# Reshaping a minibinder for a Stenotrophomonas DUF4339 protein

The starting design is an 87-residue minibinder that lays two helices across the strands and loops of a DUF4339 domain-containing protein from Stenotrophomonas. All structures and binding effects here are computed, not measured in a laboratory.

The target: MTQWYFHASAQADRIGPLDDPAARRYAQANPRALAWCQGMSGWTSIAEVPELQSGAPGMPHTPPPV

The starting binder: SRKQRFKNRIRENVALTEAFVRQTLAKDDPDEIRVAISLVKNIRAYVRRAVREKPGISEREKRRFRRRMIRRINRALRRLRRALAAH

The predicted pose of the binder on its target:
């Protein structure tokens, strides 16, 4: 089970852990936040994380490119 | 510039990691501390690789920038390890 974390900025509270459906809902509402889950290289823009896009299937864990 | 945007992306990642660590330490939960240790180690590997592979930056500038970023990351990691050891 993937556990997602988000930060809108270094000044904002940590969001998470969230499961995939909750993470997708959060990402839709907060598209400027950065996301991380286990296996990812670093904090990544939501636009660059295919697993967080609307309609994405339950995901194999694939890090985005750097 | 492309070089400045690259450095800013790295700086942002380190700053978010430091914020995550501060909030994790405030909760003092060993399971969350272990998650944070994993994040910090991933960020450290990412910074080392990204700086090493970035074209268009001199080796001296890479070394200076990498040293600054890694110092912050290692400080965060030491705080987490110390907190975990206290459990």

On the binder's first helix, L16 and F20 settle around target H7 and W43. On the second, V35 meets target Y5, and L39 rests against target W36 and W43. Each design makes substitutions in the parent sequence, meaning the best binder so far.

## E32->W

Binder E32, on the second helix, forms a salt bridge with target R14. Is tryptophan here a predicted gain, a loss, or neutral for binding?

A loss, and no reliable binding pose emerges. Removing the negative charge beside the arginine is a likely cause.

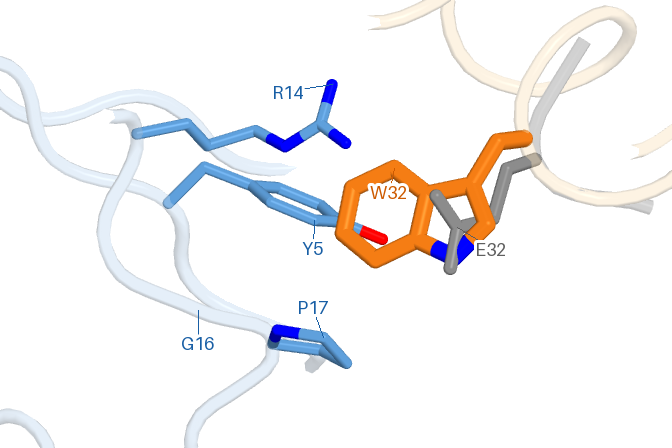
E32->W near target Y5, R14, G16 and P17, with the old side chain gray, the new one orange and target residues blue. Here and below, any dashes link polar atoms that lie close in one sampled model; the text follows the consensus of the predictions, so the two can differ.

## N13->R/L39->H

Binder N13 lies against target W43 and hydrogen-bonds to its backbone, while binder L39 touches target W36 and W43. Should this pair enhance or reduce affinity?

It is expected to reduce it sharply, leaving the pose uncertain. Polar histidine may suit the tryptophans poorly, though either substitution could be responsible.

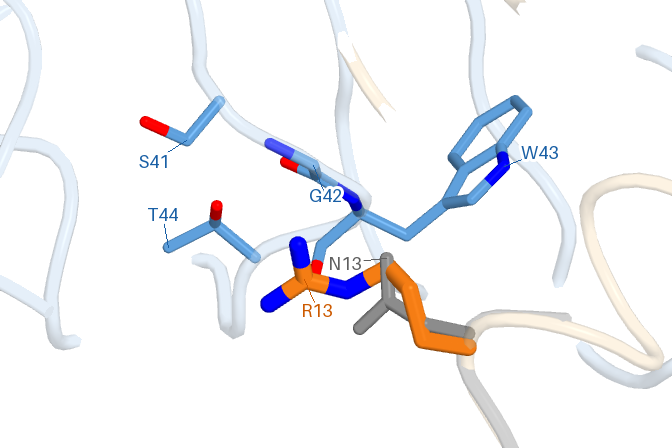
N13->R, overlaid on the parent's pose, near target S41, G42, W43 and T44.

## L16->W/A19->W/K27->H/I43->N

Binder L16 nestles among target H7, S9, A10, L34 and W43. Binder A19, K27 and I43 lie by target A10, R14 and G42, respectively. Is predicted binding stronger or weaker?

Much weaker, with no dependable pose. Two added tryptophans may crowd the first helix's contact face, but their effect is not isolated.

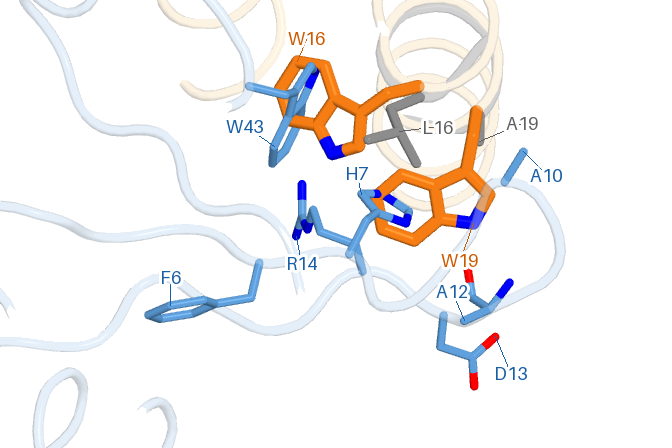
L16->W/A19->W, overlaid on the parent's pose, near target F6, H7, A10, A12, D13, R14 and W43.

## F20->D

The ring of binder F20 touches target Y5, H7, R14 and W43. Does aspartate give a computed gain, a loss, or neither?

Neither, so the parent sequence stays. Binder D20 hydrogen-bonds to target H7 and forms a salt bridge with target R14. These may offset the lost aromatic packing and a lost hydrogen bond from binder T17 to target W43.

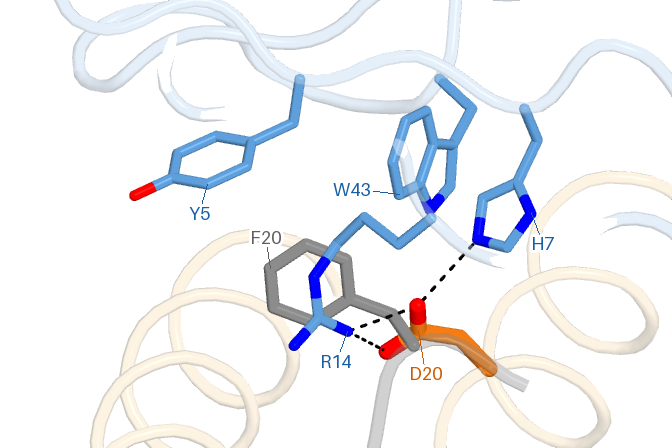
F20->D beside target Y5, H7, R14 and W43.

## N42->S

Binder N42, on the second helix, hydrogen-bonds to the backbone of target M40. Is serine expected to raise or lower affinity?

It is expected to raise it greatly, and this design becomes the parent sequence. Binder S42 only grazes target W36, M40 and S41, so new contacts do not explain the gain. A smaller side chain may sit more easily against this loop.

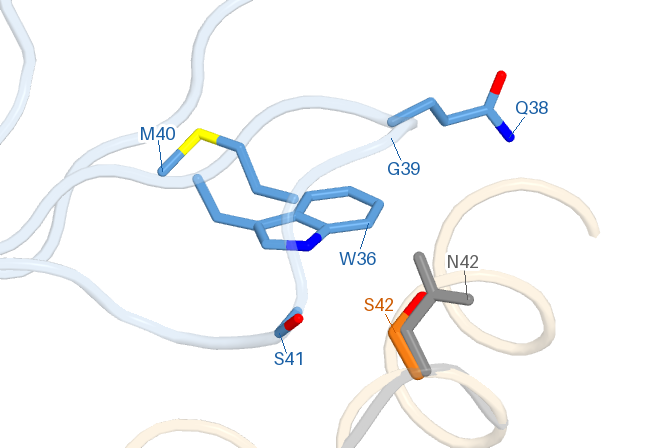
N42->S beside target W36, Q38, G39, M40 and S41.

## R5->K/L16->N/V35->E/Y46->W

Binder R5 has no lasting target contact, and binder L16 occupies the patch around target L34 and W43. Binder V35 and Y46 touch target Y5 and S41, respectively. Does modelled binding come out stronger or weaker?

Far weaker, and the binder cannot be placed reliably. Polar groups at binder positions 16 and 35 could spoil hydrophobic packing, though the other substitutions may contribute.

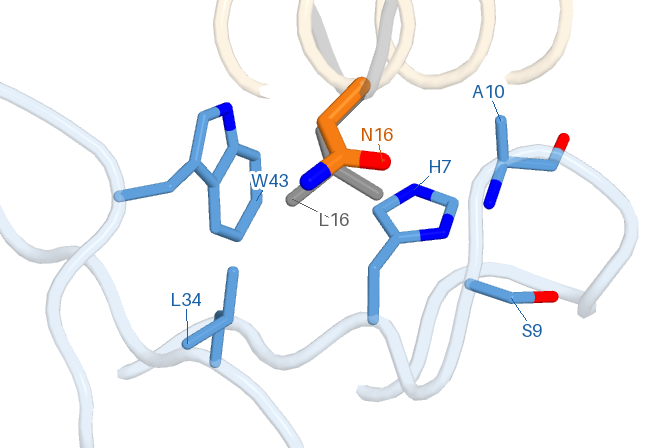
L16->N, overlaid on the parent's pose, near target H7, S9, A10, L34 and W43.

## Q23->T/Y46->M

Binder Q23 hydrogen-bonds to the target backbone at A12 and R14 and touches D13 between them. Binder Y46 leans on target S41. Is the prediction a gain, a loss, or neutral?

A gain, and both substitutions join the parent sequence. Binder T23 just brushes target R14, and binder M46 still meets target S41, which loses its hydrogen bond to binder R49. The contacts do not explain the improvement, and neither substitution can be credited alone.

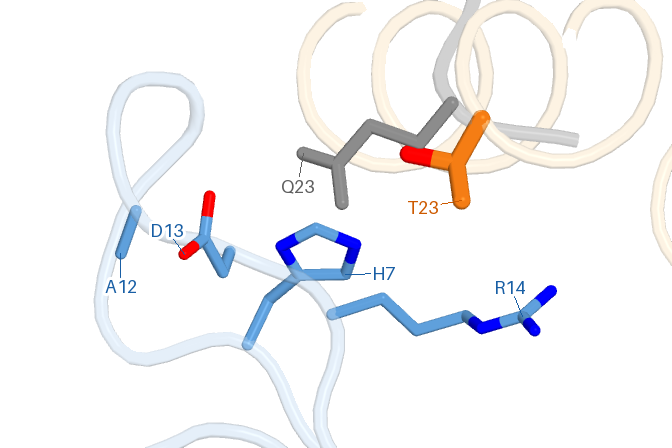
Q23->T beside target H7, A12, D13 and R14.

## N13->W/S42->Q

Binder N13 holds the backbone of target W43, while binder S42 skims target M40 and S41. Should these substitutions enhance or reduce affinity?

A large reduction is expected, with no clear pose. Both side chains grow beside the same target loop, so crowding is plausible.

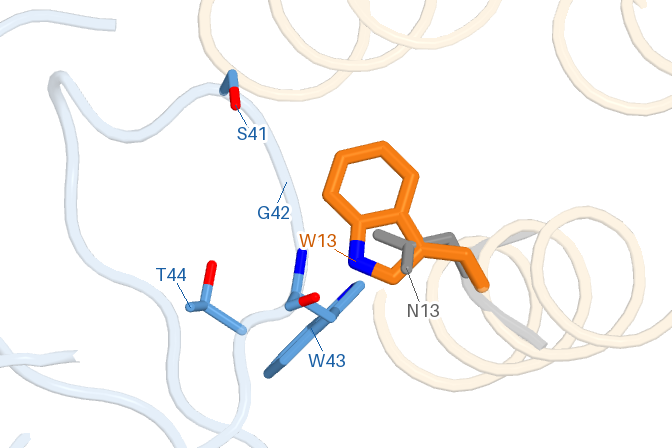
N13->W, overlaid on the parent's pose, near target S41, G42, W43 and T44.

## N13->V/L39->Y/S42->L/I43->T

Together, binder N13, L39, S42 and I43 line target W36 and the target loop from M40 to W43. Stronger or weaker: which describes the predicted binding?

Weaker, by a wide margin, and the pose is doubtful. Valine's side chain cannot hydrogen-bond, and extra bulk at binder positions 39 and 42 may also interfere.

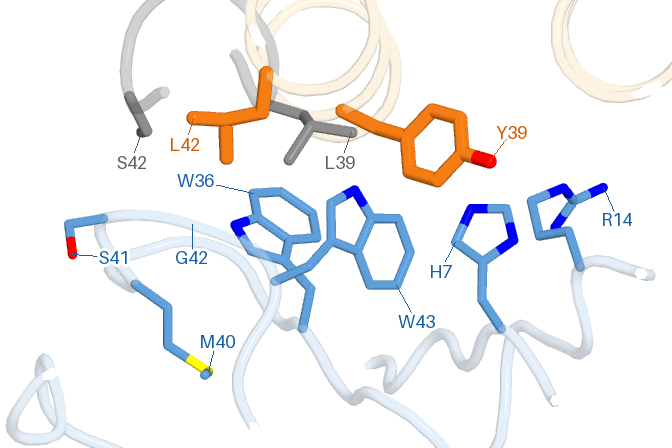
L39->Y/S42->L near target H7, R14, W36, M40, S41, G42 and W43.

## N13->Q

Binder N13 hydrogen-bonds to the backbone of target W43, and glutamine offers the same amide one carbon farther out. Is that a modelled gain, a loss, or neutral?

A large loss, with no trustworthy pose. In this parent sequence, the amide's reach appears to matter.

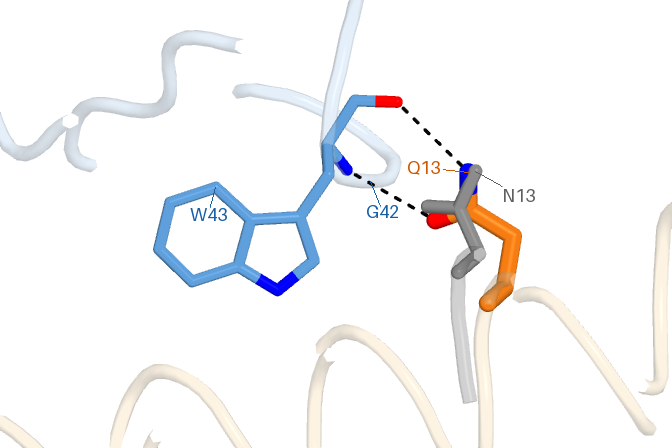
N13->Q beside target G42 and W43.

## E32->Y

Tyrosine replaces binder E32, the salt-bridge partner of target R14. Is affinity expected to rise or fall?

It is expected to fall steeply, and the pose is unresolved. As with tryptophan, an uncharged ring probably cannot stand in for the acid beside the arginine.

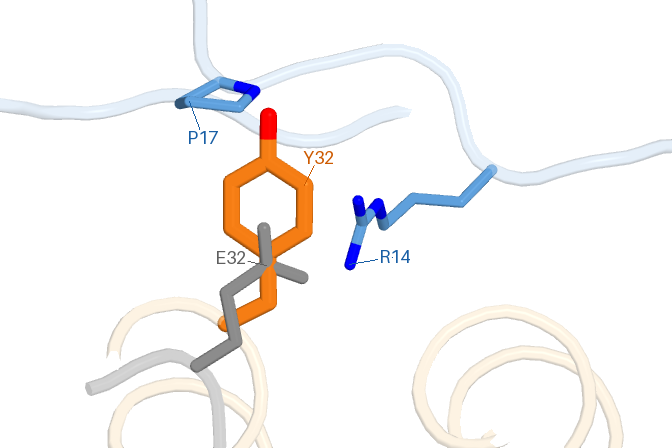
E32->Y beside target R14 and P17.

## N13->Q/K27->E

Binder N13 contacts target W43, while binder K27 puts a positive charge near the similarly charged target R14. Is computed binding stronger or weaker?

Much weaker, without a settled pose. Glutamine alone already causes a large loss, and reversing the charge does not rescue it.

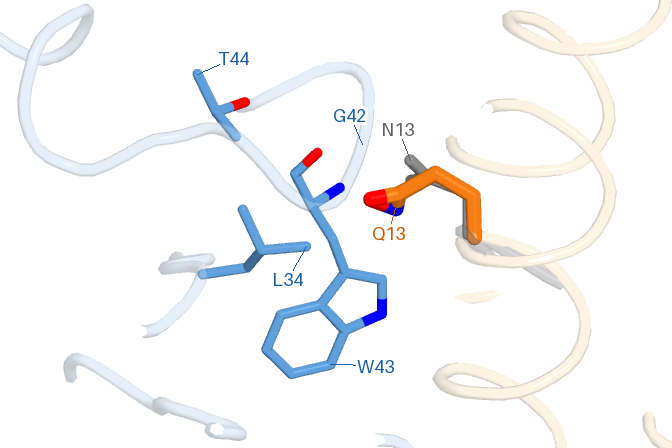
N13->Q, overlaid on the parent's pose, near target L34, G42, W43 and T44.

## N13->Q/V35->T

Binder N13 bonds to target W43, and binder V35 sits against target Y5 and W36. Does this design count as a predicted gain, a loss, or neutral?

A large loss. Neither new residue keeps a stable target contact, and binder E12, L16 and A19 lose touch with target L34, S9 and A10, respectively. This suggests that the binder shifts out of place.

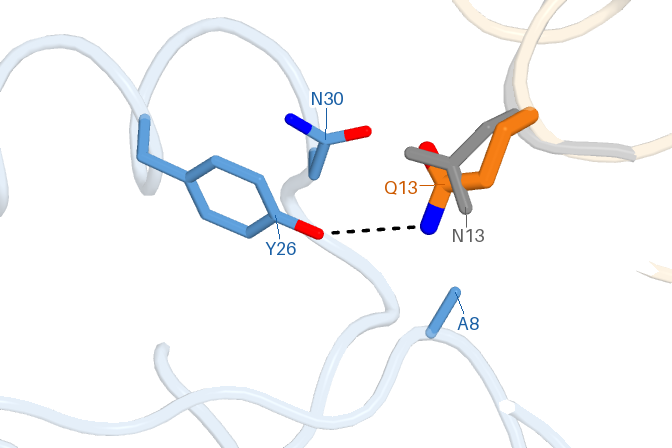
N13->Q, with the parent overlaid on the new pose, and target A8, Y26 and N30.

## A19->T/F20->L/R22->M/L39->F

Binder A19 and, faintly, R22 touch target A10. Binder F20 meets target Y5, R14 and W43, and binder L39 meets target W36 and W43. Should the combination enhance or reduce affinity?

It is expected to reduce it heavily, with no convincing pose. Binder positions 20 and 39 stay hydrophobic, so shape may matter, although no single substitution can be blamed.

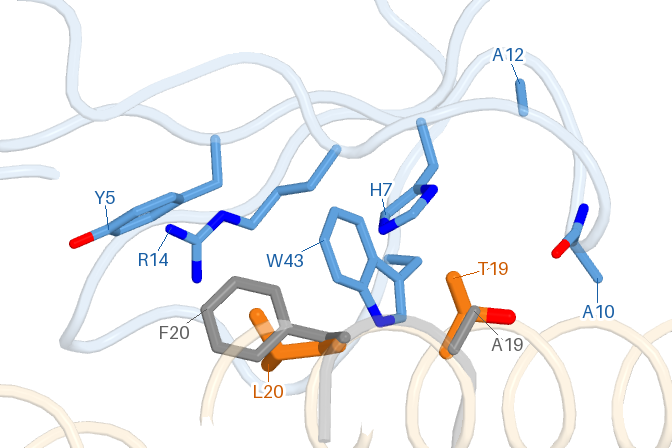
A19->T/F20->L, overlaid on the parent's pose, near target Y5, H7, A10, A12, R14 and W43.

## E12->R/L16->N

Binder E12 and L16 both touch target L34, and the leucine also reaches target H7, S9, A10 and W43. Is the predicted interaction stronger or weaker?

Far weaker, and the placement is uncertain. Both designs containing L16->N fare badly, which suggests that this patch prefers a hydrophobic partner, though neither tests it alone.

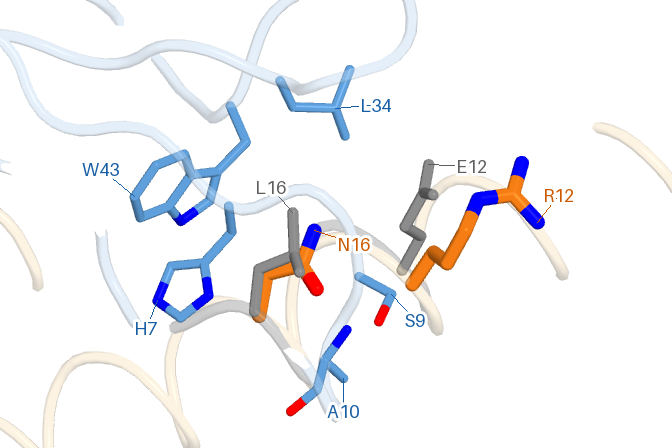
E12->R/L16->N, overlaid on the parent's pose, near target H7, S9, A10, L34 and W43.

## K27->E

Binder K27 sits close to target R14, positive beside positive. Is glutamate alone a computed gain, a loss, or neutral?

Neutral, so the parent sequence is unchanged. Binder E27 forms a salt bridge with target R14, and binder E32 gains a hydrogen bond to target Y5. The cost of stripping water from the charges may cancel the benefit.

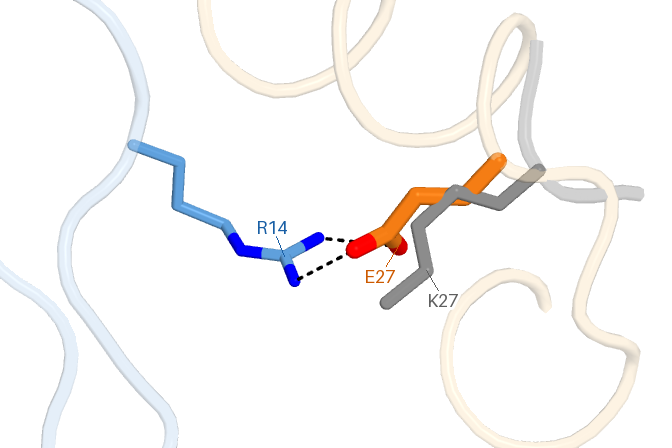
K27->E beside target R14.

## N13->Q/K27->E/V35->T/V40->A

Binder N13 bonds to target W43, binder K27 neighbors target R14, and binder V35 touches target Y5 and W36. Binder V40 makes no consistent target contact. Is this set expected to enhance or reduce affinity?

It is expected to enhance it, and the design becomes the parent sequence. Binder Q13 now lies against target G42 and W43 and makes the backbone hydrogen bond, while binder T35 keeps valine's partners. Binder E27 takes over the salt bridge to target R14 from binder E32, which bonds to target Y5. Binder E12 and M46 lose their contacts with target L34 and S41.

V40->A is the only previously untried substitution and might let the helices settle differently. However, the other three are never tested as a trio, so the credit belongs to the combination.

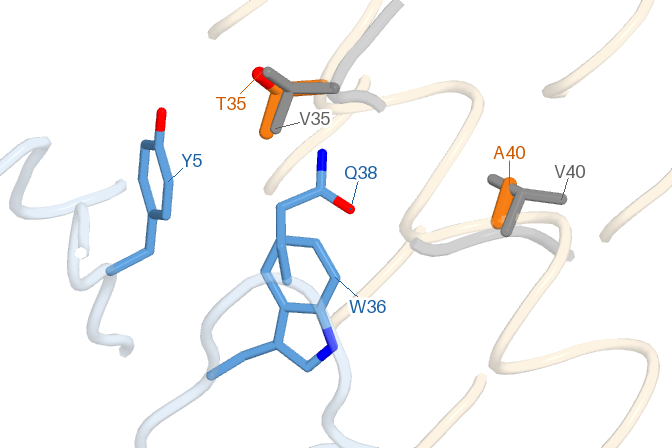
V35->T/V40->A with target Y5, W36 and Q38.

## What this target wants from a binder

The best design overall: SRKQRFKNRIREQVALTEAFVRTTLAEDDPDEIRTAISLAKSIRAMVRRAVREKPGISEREKRRFRRRMIRRINRALRRLRRALAAH

It carries N13->Q/Q23->T/K27->E/V35->T/V40->A/N42->S/Y46->M. Its predicted binding is far better than the starting design's, and its interface is modelled with confidence.

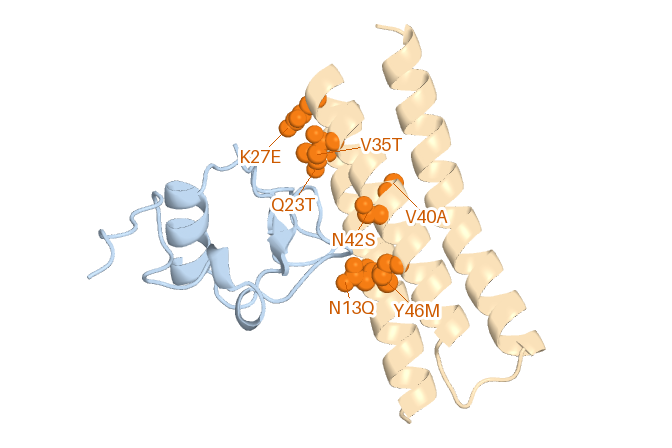
The final complex, with the target pale blue, the binder pale orange and side chains that differ from the start as orange spheres.

The predictions favor a hydrophobic center around target W43, supplied by binder L16, F20 and L39 and flanked by A19 and I43. Binder position 20 also accepts aspartate in the starting design. Hydrogen bonds to target W43 come from binder T17 and an amide at position 13, where glutamine succeeds only alongside K27->E/V35->T/V40->A.

Around target R14 and Y5, the predictions favor glutamate at binder position 32, joined in the best design by E27 and threonines at 23, 24 and 35. Beside target M40 and S41, they favor a small serine at binder position 42, the clearest single improvement.

They disfavor aromatic rings at binder position 32. Less certainly, because these substitutions come in groups, they also disfavor replacing binder L16 or L39 and adding bulk at position 42.